The target is a PaaI family thioesterase from Zhaonella formicivorans.

Target sequence: MEFRGNGMCFGCGESNPIGLKLRFVSEGDLFYSKYTPKPEFQSYAGVVHGGIVSTLLDEVMANHLLSRGLIVVTAELSVRFIKPVPVNAELKVVSKVKESKGRLSQMEGWIEDGSGQVLARGTAKMMHVGRQQ

Starting antibody Fv, with heavy (HC) and light (LC) chains each numbered sequentially: VH: EVKLEESGGGLVQPGGSMKLSCVASGFTDDIYAINWVRQSPEKGLEWVAEIIRLGYMDVTYYAESVKGRFTISSDKSKRSVYLQMNNLRAEDTGIYFCSLFLGDYDYWGQGTLVTVSS VL: QAVVTQESALTTSPGETVTLTCRSSTGAVTEDHYLNWVQEKPDHLFTGLIGGTSTRLPGVPARFSGSLIGDKAALTITGAQTDDEAIYFCALWGRNYYVFGGGTKLTVL

All structures and outcomes here are computed predictions, with no experiment behind them.

LC Arg95, in CDR-L3, lies against target Arg131 and Gln133 and forms a backbone hydrogen bond with Arg131. What does changing Arg95 to Lys do?

The candidate scores above the starting design and becomes the parent, the design on which further changes are made. Lysine keeps the backbone bond but gives up the packing, so the contacts do not explain the gain.

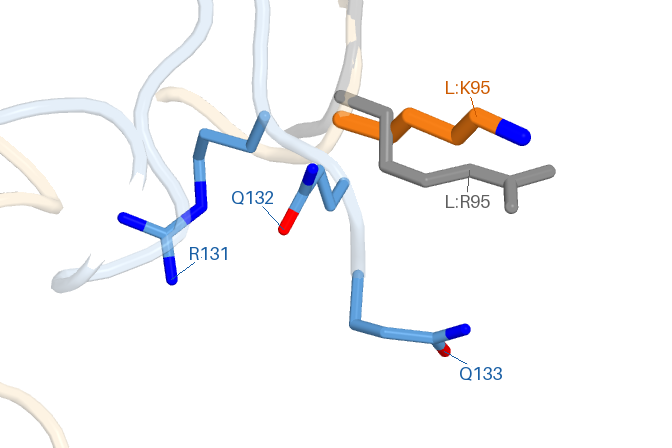
LC Arg95 to Lys beside target Arg131, Gln132 and Gln133, with the old side chain gray, the new one orange and target residues blue. Each close-up shows one of several predicted models, with close polar atoms joined by dashes; the discussion ignores those that don't recur across predictions.

HC Gly103, in CDR-H3, only grazes target Lys101 and Gly102. How does Gly103 to Ala fare?

It is inferior by the score, and glycine stays. The added methyl meets target Lys101, but HC Ile31 loses target Leu104. Even a small side chain may disturb how this loop sits.

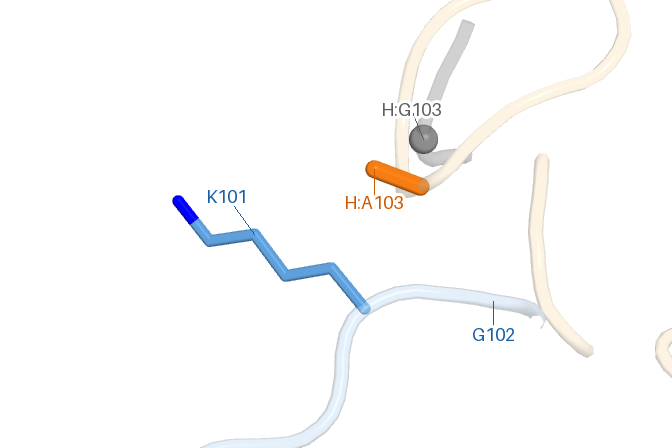
HC Gly103 to Ala, with target Lys101 and Gly102.

LC Tyr34 in CDR-L1 rests on target Gly102, Arg103 and His128 and hydrogen-bonds to the histidine. LC Trp93 in CDR-L3 covers target Arg103 and His128 through Arg131. What follows from Tyr34 to Glu with Trp93 to Leu?

This candidate is expected to be a much weaker binder and is dropped. Glutamate loses His128, and leucine merely brushes Arg131. The broad aromatic rings probably cover this surface as smaller side chains cannot, though their separate shares are unknown.

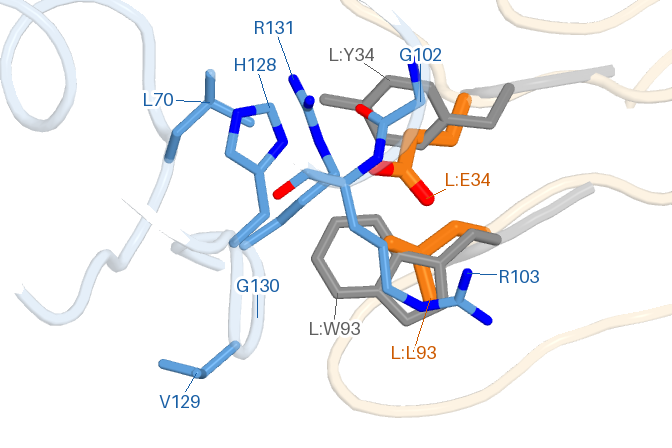
LC Tyr34 to Glu and Trp93 to Leu, with target Leu70, Gly102, Arg103 and His128 through Arg131.

In CDR-H1, HC Ile31 touches target Leu104, while HC Gly103 skims target Lys101 and Gly102. What if Ile31 to Leu is paired with Gly103 to Val?

The pair scores below the parent and is not kept. Leucine contacts target Ala75 and Met127 instead, and valine reaches Lys101 and Leu104. The new contacts do not explain the decline, although it fits a preference for glycine at HC 103.

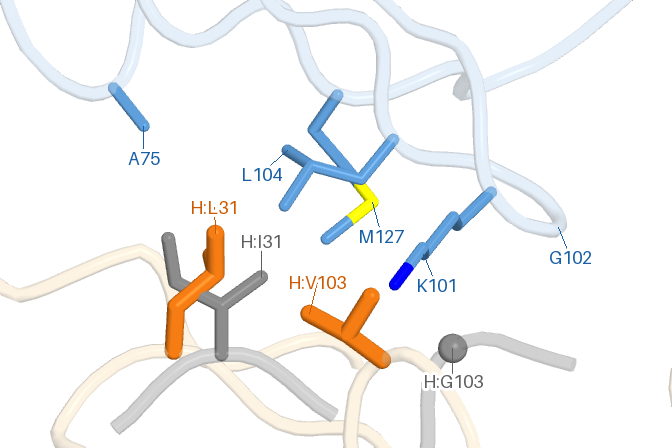
HC Ile31 to Leu and Gly103 to Val, with target Ala75, Lys101, Gly102, Leu104 and Met127.

HC Leu54 in CDR-H2 sits against target Val73 and Met127, whereas HC Tyr105 in CDR-H3 has no lasting target contact. How do Leu54 to Ile and Tyr105 to Asp affect the design?

Together they are superior by the score, and both enter the parent. Isoleucine adds target Ala75, HC Ile31 gains Met127, and Asp105 makes no stable contact. A branch nearer the backbone may fit this hydrophobic patch better, but neither change is tested alone.

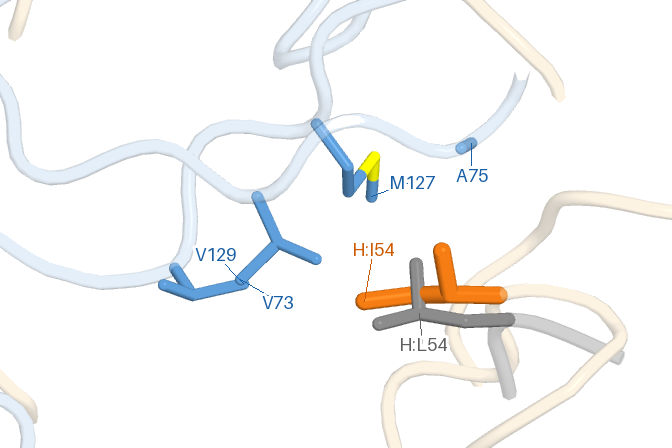
HC Leu54 to Ile, with target Val73, Ala75, Met127 and Val129.

Also in CDR-H2, HC Ile52 contacts target Met127 and Val129, and HC Tyr56 hydrogen-bonds to the backbone of target Thr74. What comes of Ile52 to Gly with Tyr56 to Phe?

The candidate scores far below the parent and is discarded. No reliable bound arrangement emerges, so its contacts cannot be read. Glycine removes a hydrophobic side chain and phenylalanine removes the hydroxyl, and either loss could matter.

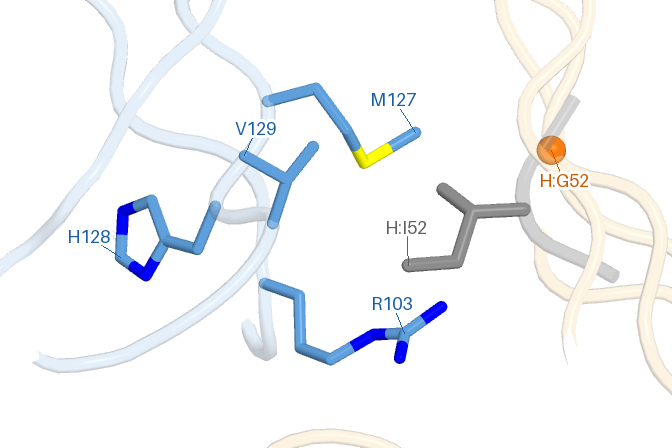
HC Ile52 to Gly, with target Arg103, Met127, His128 and Val129.

HC Ala33 in CDR-H1 lightly touches target Arg103. LC Asp32 in CDR-L1 forms a salt bridge with target Arg68, lies against Leu70 and has a backbone hydrogen bond to Arg131. How does Ala33 to Lys with Asp32 to Pro compare?

A much weaker binder is expected, so the parent stands. Lysine bonds to the backbone of target Gly102 but brings its positive charge close to Arg103, while proline holds no persistent contact. Repulsion and the lost contacts are both plausible causes.

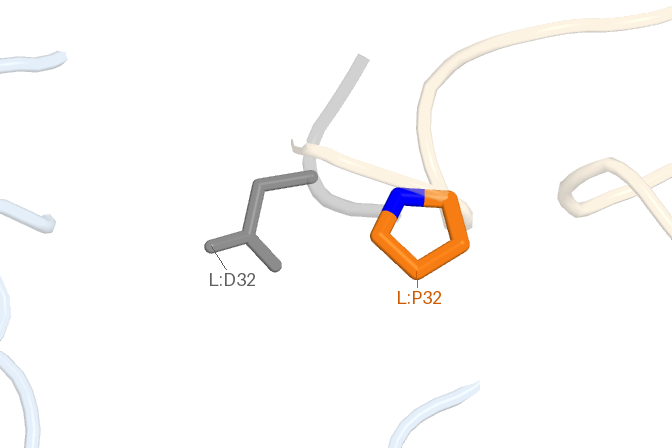
LC Asp32 to Pro, with the old binder laid onto the new pose and no target residue near enough to draw.

HC Gly103 still just skirts target Lys101 and Gly102. What is the effect of Gly103 to Thr?

By the score it is far inferior, and it is set aside. Threonine finds no stable partner. HC Tyr32 gains target Ala75 and Leu104, but HC Ile31 loses Leu104 and Met127, and HC Val59 loses Val129. The side chain seems to shift the heavy chain's fit.

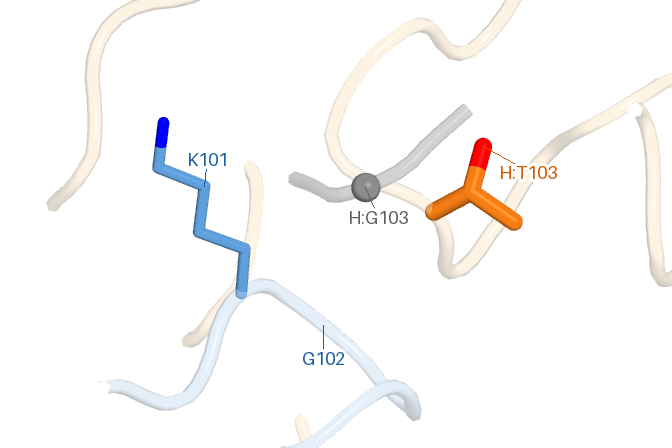
HC Gly103 to Thr, with target Lys101 and Gly102.

LC Tyr34 spans target Gly102, Arg103 and His128, with a hydrogen bond to the last. Where does Tyr34 to Pro rank?

It scores below the parent, which keeps its tyrosine. Proline only brushes Gly102, and neighboring LC Asp32 loses target Leu70. This single change suggests that the tyrosine's reach and hydrogen bond matter, though proline may also distort the backbone.

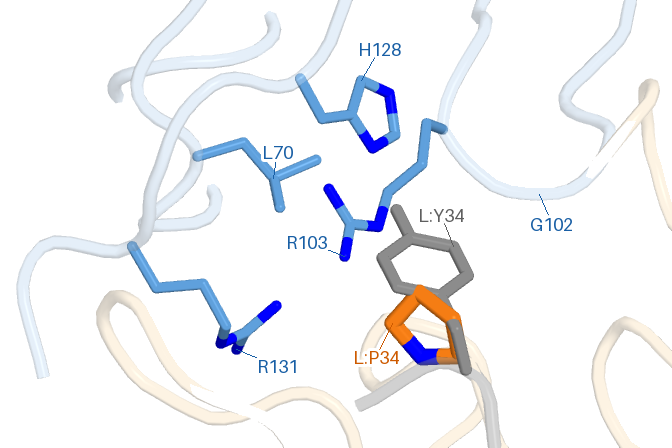
LC Tyr34 to Pro, with target Leu70, Gly102, Arg103, His128 and Arg131.

HC Tyr56 bonds to the backbone of target Thr74, and HC Gly103 has faint contact with target Lys101 and Gly102. What happens with Tyr56 to Gly and Gly103 to Asp?

The result is expected to be a far weaker binder and is not carried forward. Neither new residue holds on to the target, and HC Ile31 loses Leu104 and Met127. Removing the ring and burdening CDR-H3 with a side chain could each contribute.

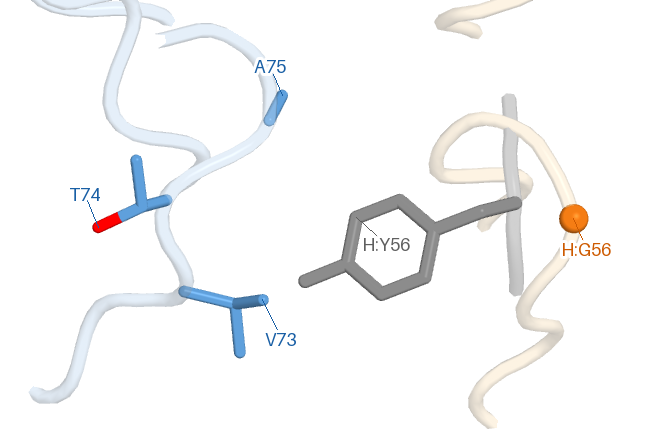
HC Tyr56 to Gly, with target Val73, Thr74 and Ala75.

LC Asp32 engages target Arg68, Leu70 and Arg131, and LC Gly94 in CDR-L3 grazes Arg131. What do Asp32 to Gly and Gly94 to Leu bring?

The candidate scores about level with the parent, which is retained. Gly32 only skims Arg131, leucine has no lasting contact, and LC Tyr98 gains a hydrogen bond to target Arg103. The Arg68 salt bridge appears dispensable, unless a gain elsewhere masks its loss.

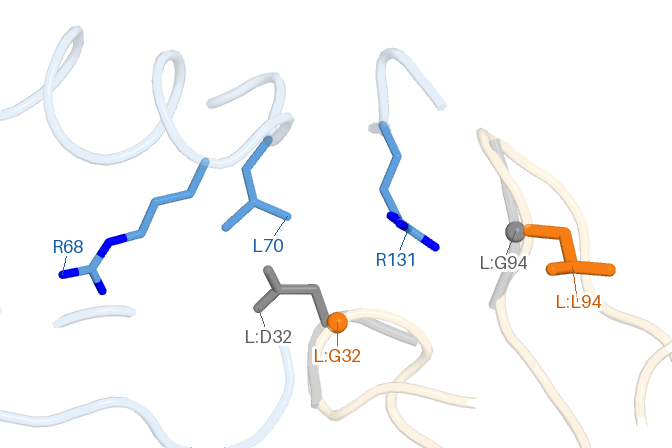
LC Asp32 to Gly and Gly94 to Leu, with target Arg68, Leu70 and Arg131.

HC Tyr56 donates a hydrogen bond to the backbone of target Thr74. How does Tyr56 to Gln perform?

It is greatly inferior by the score, and tyrosine remains. Glutamine makes no stable contact, and adjacent HC Met57 loses target Met1 and Phe3. Although glutamine can donate hydrogen bonds, the site probably needs a donor held in place by a rigid ring.

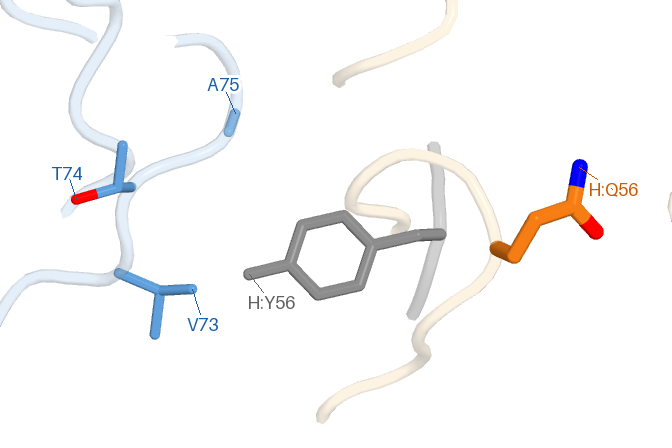
HC Tyr56 to Gln, with target Val73, Thr74 and Ala75.

HC Ile54 contacts target Val73, Ala75 and Met127. HC Asp104 in CDR-H3 lies against target Lys101 and bonds to the backbone of Gly102. What results from Ile54 to Leu with Asp104 to Asn?

This candidate is expected to be a weaker binder, and neither change is kept. Leucine loses Ala75, while asparagine preserves the aspartate's contacts without its charge. Poorer hydrophobic fit or reduced attraction to Lys101 could be responsible.

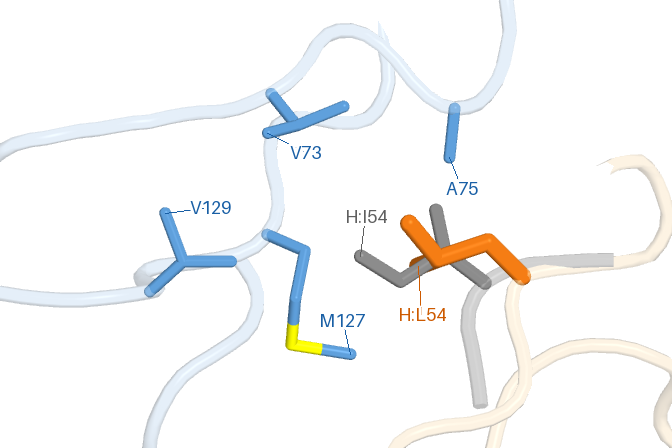
HC Ile54 to Leu, with target Val73, Ala75, Met127 and Val129.

HC Ile52 rests on target Met127 and Val129, and HC Gly103 sits at the edge of target Lys101 and Gly102. How do Ile52 to Thr and Gly103 to Leu fare?

They score far below the parent and are dropped. Threonine keeps only Met127, leucine reaches target Leu104, and HC Tyr56 loses its bond to Thr74. A smaller, polar residue likely suits the hydrophobic patch less well, but the added bulk in CDR-H3 is equally suspect.

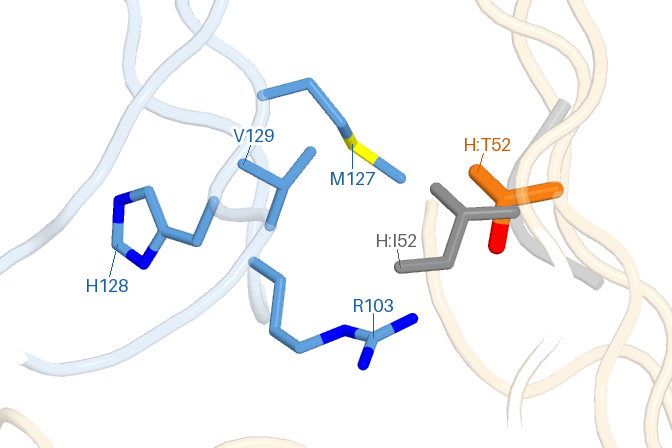
HC Ile52 to Thr, with target Arg103, Met127, His128 and Val129.

What does HC Gly103 to Asp do alone, at a position that lightly touches target Lys101 and Gly102?

The score marks it as far inferior, so glycine stays. Aspartate lies against Lys101 without forming a salt bridge, HC Ile31 loses target Leu104, and LC Asp32 loses its bridge to Arg68. A nearby opposite charge apparently cannot repay the cost of replacing glycine.

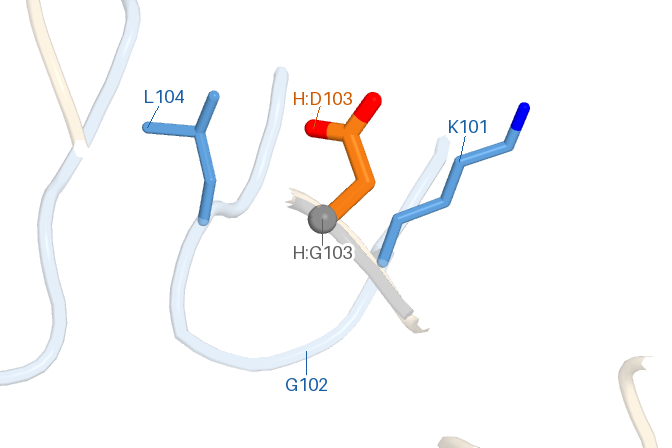
HC Gly103 to Asp, with target Lys101, Gly102 and Leu104.

HC Ala33 grazes target Arg103, and HC Tyr56 bonds to the backbone of target Thr74. What is the outcome of Ala33 to Ile with Tyr56 to Trp?

The candidate is expected to be a stronger binder and becomes the parent. Isoleucine fits against target Arg103 and Met127 without adding charge. Tryptophan keeps the Thr74 bond, presumably through its ring NH, and adds Val73 and Ala75. Both plausibly improve the packing, though neither can be credited alone.

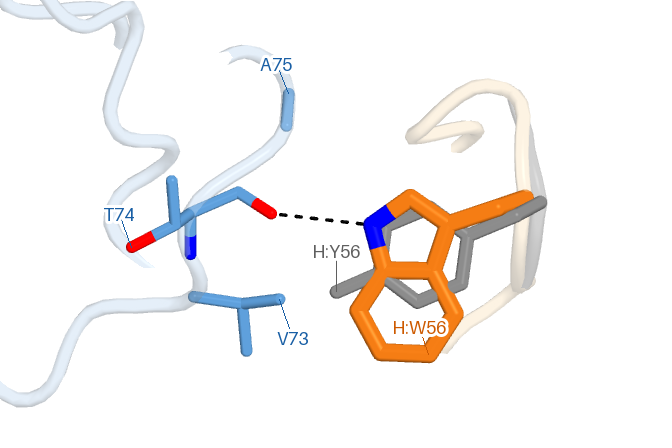
HC Tyr56 to Trp, with target Val73, Thr74 and Ala75.

This last parent is the best design overall and scores far above the start, with a confidently predicted interface. It carries HC Ala33 to Ile, Leu54 to Ile, Tyr56 to Trp and Tyr105 to Asp, plus LC Arg95 to Lys.

Final sequence: VH: EVKLEESGGGLVQPGGSMKLSCVASGFTDDIYIINWVRQSPEKGLEWVAEIIRIGWMDVTYYAESVKGRFTISSDKSKRSVYLQMNNLRAEDTGIYFCSLFLGDDDYWGQGTLVTVSS VL: QAVVTQESALTTSPGETVTLTCRSSTGAVTEDHYLNWVQEKPDHLFTGLIGGTSTRLPGVPARFSGSLIGDKAALTITGAQTDDEAIYFCALWGKNYYVFGGGTKLTVL

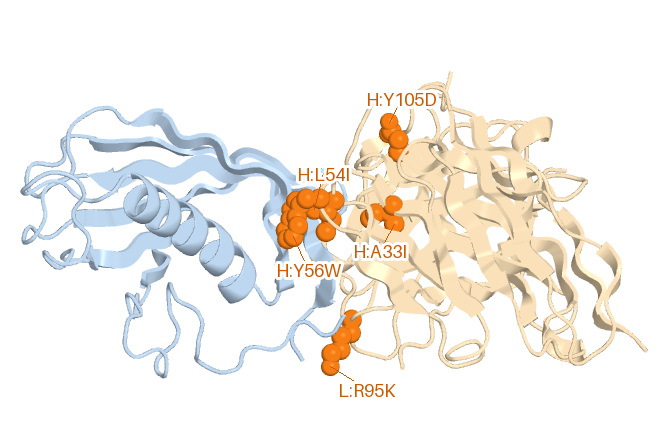
The whole final complex, with the target pale blue, the binder pale orange and side chains that differ from the start as orange spheres.

The predictions favor hydrophobic side chains over the target strands bearing Val73, Ala75, Leu104, Met127 and Val129, supplied here by isoleucines at HC 31, 33, 52 and 54. At HC 56 they favor an aromatic ring that can hydrogen-bond to the backbone of target Thr74. LC Tyr34 and Trp93 provide aromatic cover around target Arg103 and His128.

Polar contacts complete the modelled interface. HC Glu50 pairs with target Arg103 and HC Tyr61 bonds to the backbone of Val129, though neither is varied. HC Asp104 sits by target Lys101 and Gly102, and LC 95, where lysine is preferred to arginine, holds Arg131 through its backbone. LC Asp32 appears less essential.

The predictions argue most consistently against any side chain at HC Gly103. They also disfavor losing the ring or the donor at HC 56 and replacing LC Tyr34. On evidence from paired changes only, they caution against shrinking HC Ile52 or LC Trp93 and against placing a positive charge beside target Arg103.